Changing a nanobody against a protein-tyrosine-phosphatase

The target is a protein-tyrosine-phosphatase from Actinoplanes rishiriensis: MNDHRPFSILHVCVGNICRSVLAERLTRLEVQKRLGRQAHLVQVSSAGTRARPNAPMHPHTAAALRALGATTDQSAARRLTPALITAADVILTATVTERDDVLSMMPAALNRTFTLREFARLSVHLPPPESSPLFQPRAVVSTVLGLRWRLAAGAYDGDDIADPRRTRAALQVCAGVIADAVRCSMSALFTAGDALRLEDQPRA

The starting nanobody, numbered sequentially rather than by an antibody scheme: EVQLVESGGGLVQAGESLRLSCAASGSISIIYAMGWYRQPPGKQREGVAAIFIGGKLWYAESVKGRFAISKANAKNTVYLQMNSLRPEDTAVYYCKVLQKSTEYWGQGTQVTVSS

Folding the sequences together gives this model.
């Protein structure tokens, strides 16, 4: 019933110093590119299932983000909590293991929890955008949920983003994989354009 | 290990109804979703209906308004009420249960709808 709240995206990995931080910052960058002045209507955050609170992002994570034009300041790891799960409209995890960890904390979140690459993969099958000027990301999440059941038979673990070795090269490769999945997922959730209106905009 | 047993399939005429059931047993913990797939003759398996933890329902467009999924939580059993059956609904119907990240499948039950 919150008609005025921003759309909230939560990225989850284990430590909240590499994969989910990459996803968070690359998602903010992509949202800014797509939404411009409306980017404030989307909130992007991250957490780790086993995070050490306040740990900074890994230096090679920061280097990979800089190379891709994303921000690296004010990083502080945080532990995943039920409150963070409740607040998110969509939860995107690095692997099925972290997806299971989210669901162990809150089984009802199944309907809005995906691995990042799973979400990107399913998004390819979304119908073309309607001619309506309104595109609502919460409705997109519901449609992707239906695609998960309609299309998938059997387990699919090819979507995992493995915890990278802490080398510069491994983080660069991981950042590329994450950037591609973020671009695809954000394209599905948001349309570019002058006619876009996010649901639950505040009234002046 | 979870075992699934489907029942309720059979041969019916177009316009008639059938009710499928699927009982889950074995090492039951938190069931995230239960539902039905079908495989028509010579075609790939396709999703039909699902009930997710928390009660959200999903239906394939081809069955909306004719099929209804429901669940008896005390029995870990999911039902598919199939009304106004058509020849194109002819398929082997499979139950699927998602328990955490693991998918479990039933053996399938044949539904045949004659004109």
């Amino acid at each position: 019933m919150n008609d005025h709240r921003p759309f909230s995206i939560l990225h989850v990995c284990v430590g909240n110093i590499c994969r989910s931080v990459l996803a968070e910052r690359l998602t903010r960058l992509e949202v800014q590119k797509r939404l411009g002045r409306q980017a404030h209507l989307v909130q992007v955050s991250s957490a780790g299932t086993r995070a050490r609170p306040n740990a900074p992002m890994h230096p090679h994570t920061a280097a990979a983000l800089r190379a891709l034009g994303a921000t690296t300041d004010q990083s502080a790891a945080r532990r995943l909590t039920p409150a963070l799960i409740t607040a998110a409209d969509v939860i995107l995890t690095a692997t099925v293991t972290e997806r299971d960890d989210v669901l162990s904390m809150m089984p009802a979140a199944l309907n809005r929890t995906f691995t990042l690459r799973e979400f990107a993969r399913l998004s390819v099958h979304l119908p073309p955008p309607e001619s309506s000027p309104l595109f609502q990301p919460r409705a997109v999440v519901s449609t992707v949920l239906g695609l998960r059941w309609r299309l998938a038979a059997g387990a699919y673990d090819g979507d995992d983003i493995a915890d990278p070795r802490r080398t510069r090269a491994a983080l660069q490769v991981c950042a590329g994989v994450i950037a591609d999945a973020v671009r695809c997922s954000m394209s599905a959730l948001f349309t570019a354009g002058d006619a876009l209106r996010l649901e639950d905009q505040p009234r002046a | 290990e979870v075992q699934l047993v489907e029942s309720g399939g059979g041969l019916v005429q177009a316009g008639e109804s059938l009710r499928l059931s699927c009982a889950a047993s074995g090492s039951i913990s938190i069931i995230y979703a239960m539902g039905w797939y079908r495989q028509p003759p010579g075609k790939q398996r396709e999703g039909v209906a699902a009930i997710f933890i928390g009660g959200k329902l999903w239906y394939a467009e081809s069955v909306k308004g004719r099929f209804a999924i429901s669940k008896a939580n005390a029995k870990n059993t999911v039902y598919l009420q199939m009304n106004s059956l058509r020849p194109e609904d002819t398929a082997v119907y499979y139950c699927k249960v998602l328990q955490k990240s693991t998918e479990y499948w039933g053996q399938g039950t044949q539904v045949t709808v004659s004109s």

All structures and binding outcomes here are computed predictions, not measurements.

Problem. The starting design is the first running best. Its Y32, in CDR1, rests against target L103 and L110, and its K96, in CDR3, against target W149. Is the Y32F, K96V mutant predicted to hold the target as well?

Solution. No, it is predicted to hold less well, with no reliable placement. A hydroxyl and a long, charged side chain disappear together, so neither loss can be singled out.

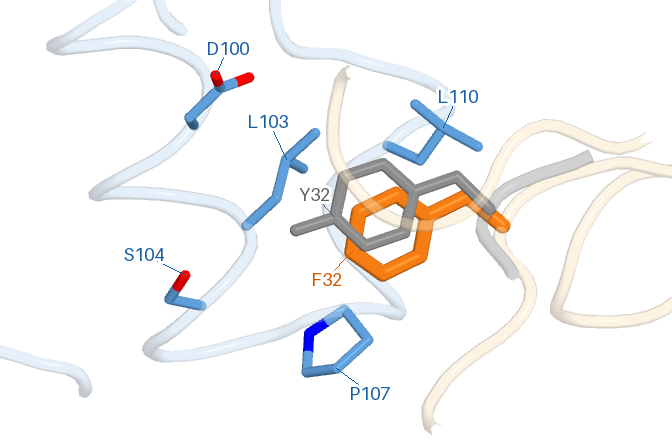
Y32F near target L103, P107 and L110, with the old side chain gray, the new one orange and target residues blue. In every panel, a dashed line is a polar contact in that particular model; some don't hold up in repeat predictions, and the text doesn't count them.

Problem. K96D alone reverses the charge beside target W149. Is this mutant predicted to be the better binder?

Solution. No, it is predicted worse, and its position is uncertain. Lysine's long chain and positive tip may suit an aromatic ring better than a short acid does.

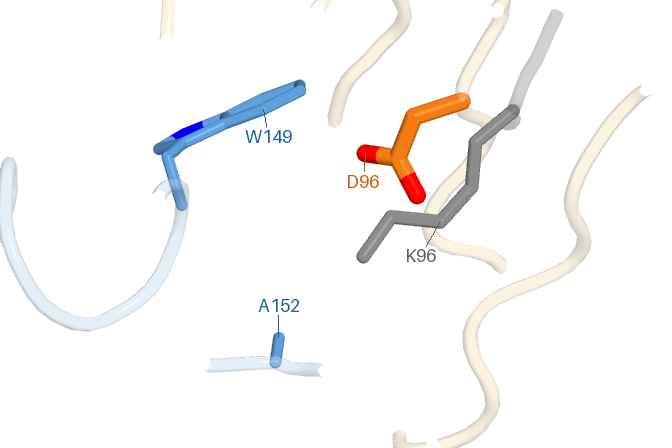
K96D near target W149 and A152.

Problem. Binder W58, in CDR2, lies against target G146, W149 and R150. Would dropping W58G from the panel mean missing a better predicted binder?

Solution. No, predicted binding declines, and no dependable pose emerges. Glycine probably leaves bare the helical surface that the broad ring covered.

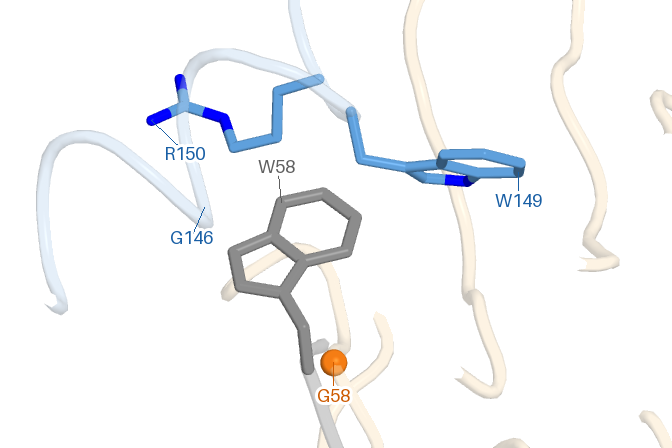
W58G near target G146, W149 and R150.

Problem. Binder G35, in CDR1, only grazes target W149, which binder K96 also touches. Should G35F with K96L be expected to leave binding intact?

Solution. No, predicted binding worsens, with no trustworthy placement. Phenylalanine might crowd the site, but every mutant replacing K96 has fared worse, so that loss could suffice.

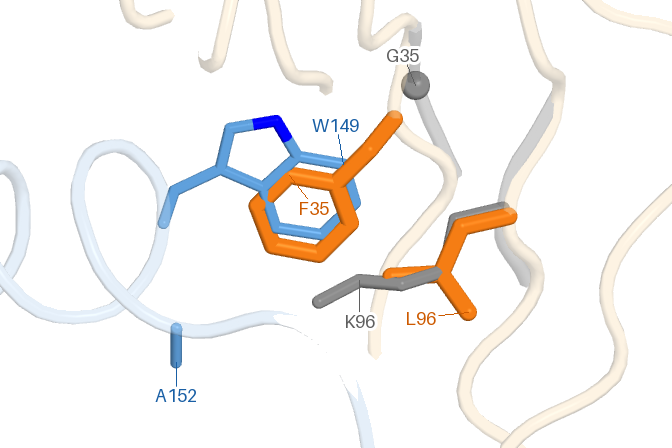
G35F and K96L laid onto the earlier pose, near target W149 and A152.

Problem. Binder A33, in CDR1, touches target W149. Is the A33I mutant predicted to hold on as well as the running best?

Solution. Yes, about as well. I33 reaches target L110 as well as W149, but binder F52 loses W149 and binder W105 loses target A153. Gains and losses may cancel, and the starting design remains the running best.

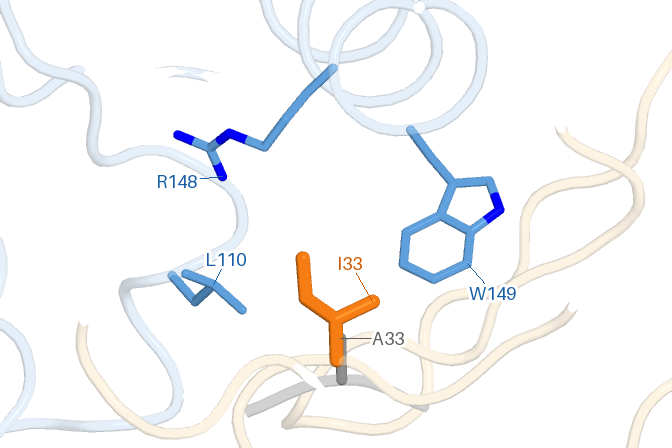
A33I near target L110, R148 and W149.

Problem. Binder S101, in CDR3, hydrogen-bonds to target D100. Is S101R predicted to give a better binder?

Solution. Yes, it is predicted better and becomes the running best. R101 forms a salt bridge with target D100 and leans on target V96. These gains apparently outweigh the nearby positive charge of target R99 and the loss of binder W105's contact with target A153.

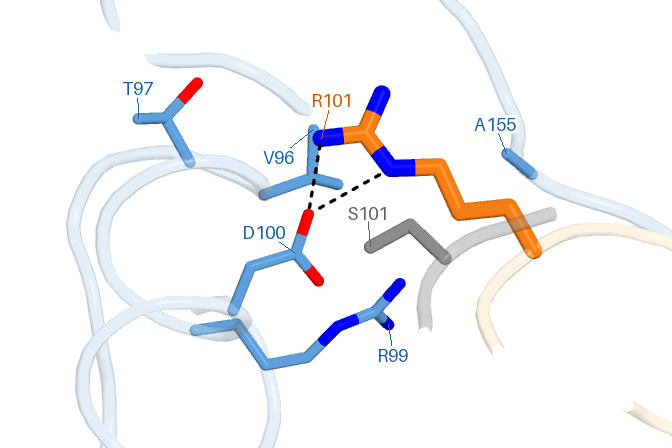
S101R near target V96, R99 and D100.

Problem. Binder K56, in CDR2, hydrogen-bonds to target S142 and touches target L145, while binder R101 pairs with target D100. Would skipping the K56V, R101N mutant mean missing a predicted improvement?

Solution. No, predicted binding falls, so K56 and R101 stay. V56 touches target N111 instead, and N101 hydrogen-bonds to target R99 and D100. Losing either the salt bridge or the lysine's contacts could be responsible.

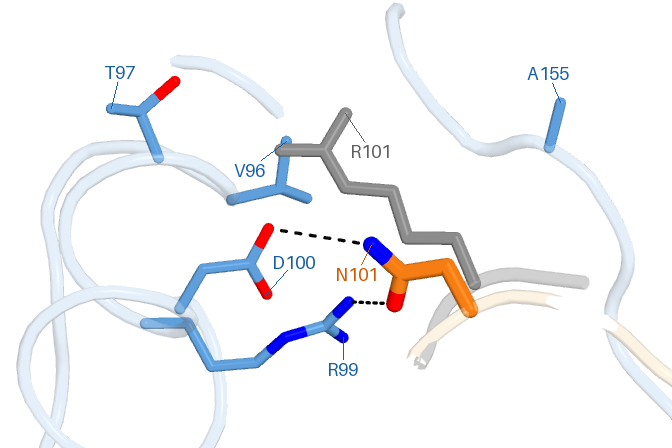
R101N near target V96, R99 and D100.

Problem. Binder Y32 meets target L103 and L110, and binder A33 meets target W149. Should Y32I with A33I be expected to alter binding?

Solution. Yes, the prediction is far worse, without a credible pose. A33I alone was tolerated in the starting design, so suspicion falls on Y32I, although adjacent branched side chains might also crowd each other.

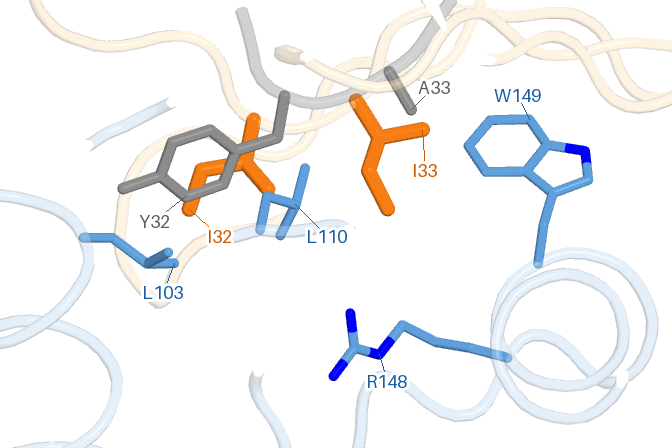
Y32I and A33I near target L103, L110, R148 and W149.

Problem. Y32Q puts an amide in place of the ring beside target L103 and L110. Is this mutant predicted to hold on as well?

Solution. No, less well in the prediction. Q32 still touches these leucines, but binder A49 loses its backbone hydrogen bond to target W149, and binder I53 loses target L110. Tyrosine may help seat the neighboring parts of the binder.

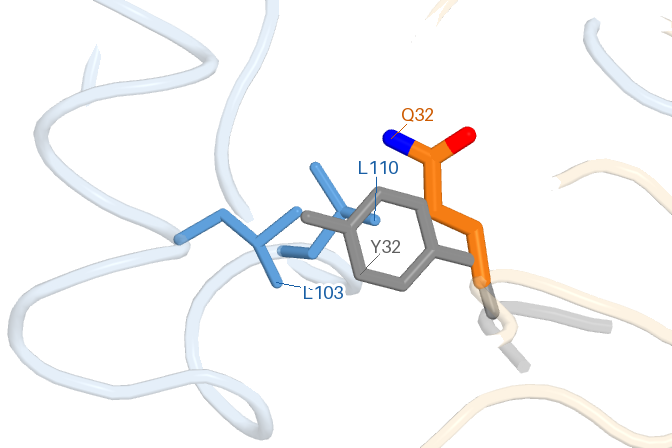
Y32Q near target L103 and L110.

Problem. Y32H offers a different ring to target L103 and L110. Is it predicted to be the better binder?

Solution. No, it is predicted worse. H32 keeps target L110 but loses L103, suggesting that a smaller, more polar ring covers this hydrophobic patch poorly.

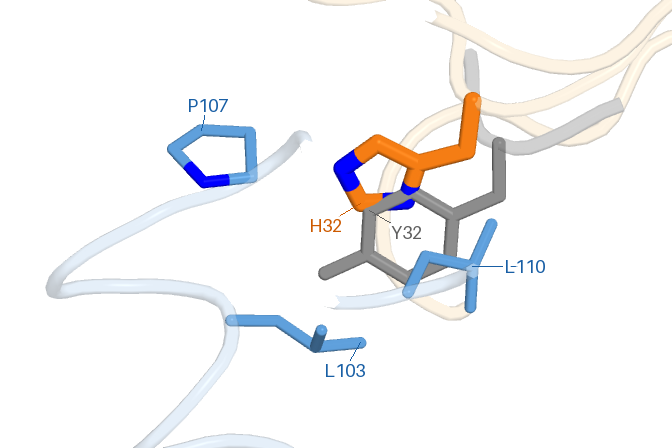
Y32H near target L103, P107 and L110.

Problem. Binder I53, in CDR2, sits against target P107 and L110, with a backbone hydrogen bond to target N111. Binder E103, in CDR3, brushes target A152 and G154. Would omitting I53T with E103Q forfeit a predicted gain?

Solution. No, predicted binding drops sharply, and placement becomes unreliable. Threonine may be too small and polar for that patch, but the lost charge at binder position 103 could also matter.

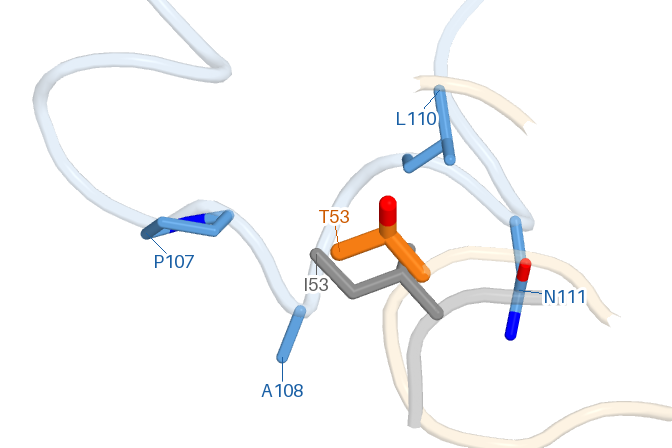
I53T near target P107, L110 and N111.

Problem. Binder G35 grazes target W149, and binder R101 touches target V96 and pairs with D100. Should G35L with R101S be expected to alter binding?

Solution. Yes, for the better in the prediction, making this the running best. L35 nestles against target W149, and S101 hydrogen-bonds to target D100 through side chain and backbone. The pose shifts: binder F52 gains target L110 and N111, and binder G47 gains a backbone hydrogen bond with target R150. Binder I30, Y32 and A33 lose target P107, L110 and W149, respectively.

Restoring serine leaves G35L as the only difference from the start, so leucine accounts for the advance over that design, probably by filling space beside the tryptophan. The earlier G35F mutant is no fair comparison, since it also lost K96.

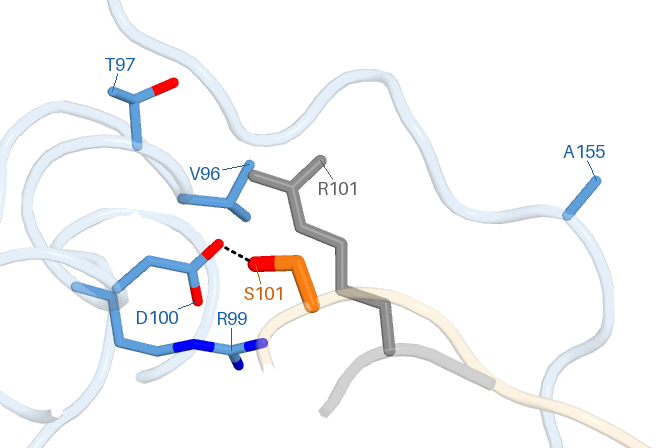
R101S near target V96, R99 and D100.

Problem. Binder S29, in CDR1, makes no consistent target contact. Is S29G predicted to hold on as well as the running best?

Solution. Yes, and the prediction is even better, so S29G is carried forward. G29 makes no lasting contact either, though binder K100 now touches target L103. Glycine may let the loop settle more comfortably, but the contacts do not establish the cause.

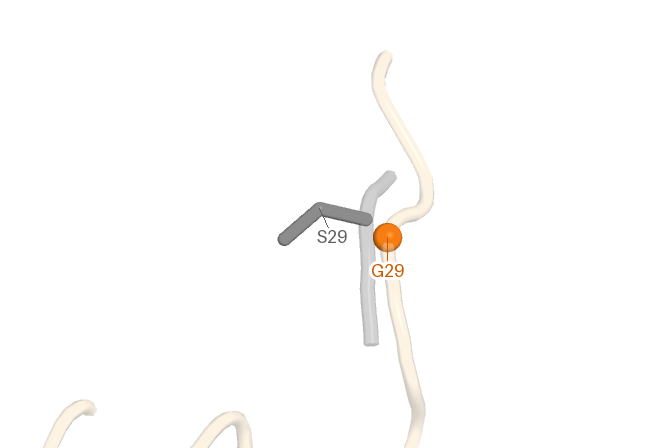
S29G, with no target residue close enough to be drawn.

Problem. Binder Y32 now rests on target L103 and P107 and hydrogen-bonds to the L103 backbone. Binder E103 touches and hydrogen-bonds to target Y156. Is Y32H with E103S predicted to be the better binder?

Solution. No, it is predicted far worse, with no convincing pose. Y32H was already unfavorable alone, and serine may fall short of target Y156. Their shares of the decline are unknown.

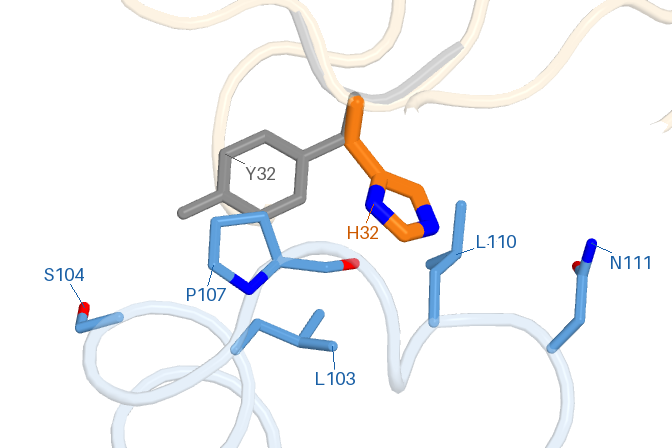
Y32H laid onto the earlier pose, near target L103, P107 and L110.

Problem. Y32S keeps a hydroxyl but removes the ring that meets target L103 and P107. Would leaving it out mean missing a better predicted binder?

Solution. No, predicted binding falls steeply, and the pose is uncertain. Serine is probably too short to cover the patch or reach the target backbone.

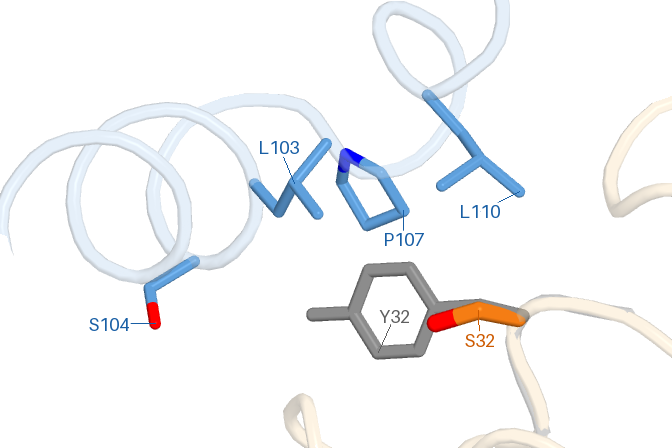
Y32S laid onto the earlier pose, near target L103, P107 and L110.

The overall best carries S29G and G35L, has a confidently modelled interface and is predicted to bind far better than the start: EVQLVESGGGLVQAGESLRLSCAASGSIGIIYAMLWYRQPPGKQREGVAAIFIGGKLWYAESVKGRFAISKANAKNTVYLQMNSLRPEDTAVYYCKVLQKSTEYWGQGTQVTVSS

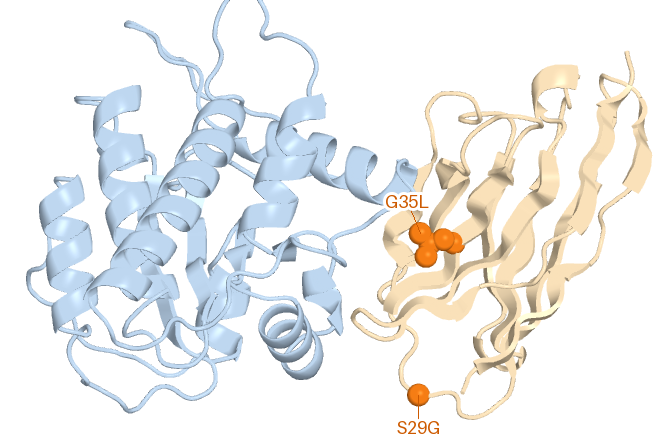
The final complex, target pale blue and binder pale orange, with side chains changed from the start as orange spheres.

The predictions favor surrounding target W149 with hydrophobic side chains: binder L35, F52, W58 and L98. Binder Y37 hydrogen-bonds to that tryptophan's backbone, while binder E46 and G47 engage target R150 by a salt bridge and a backbone hydrogen bond. Of these binder positions, only 35 and 58 were varied.

Around target L103 and P107, the predictions favor tyrosine at binder position 32, which offers a broad ring and a far-reaching hydroxyl. Target D100 suits a hydrogen-bond donor at binder position 101, serine in the best design, and flexible glycine is preferred at binder position 29.

The predictions argue against replacing binder Y32, stripping away W58 or making K96 acidic. Keeping hydrophobic binder I53 by target P107 and acidic binder E103 by target Y156 also looks prudent, though each was changed only alongside another residue.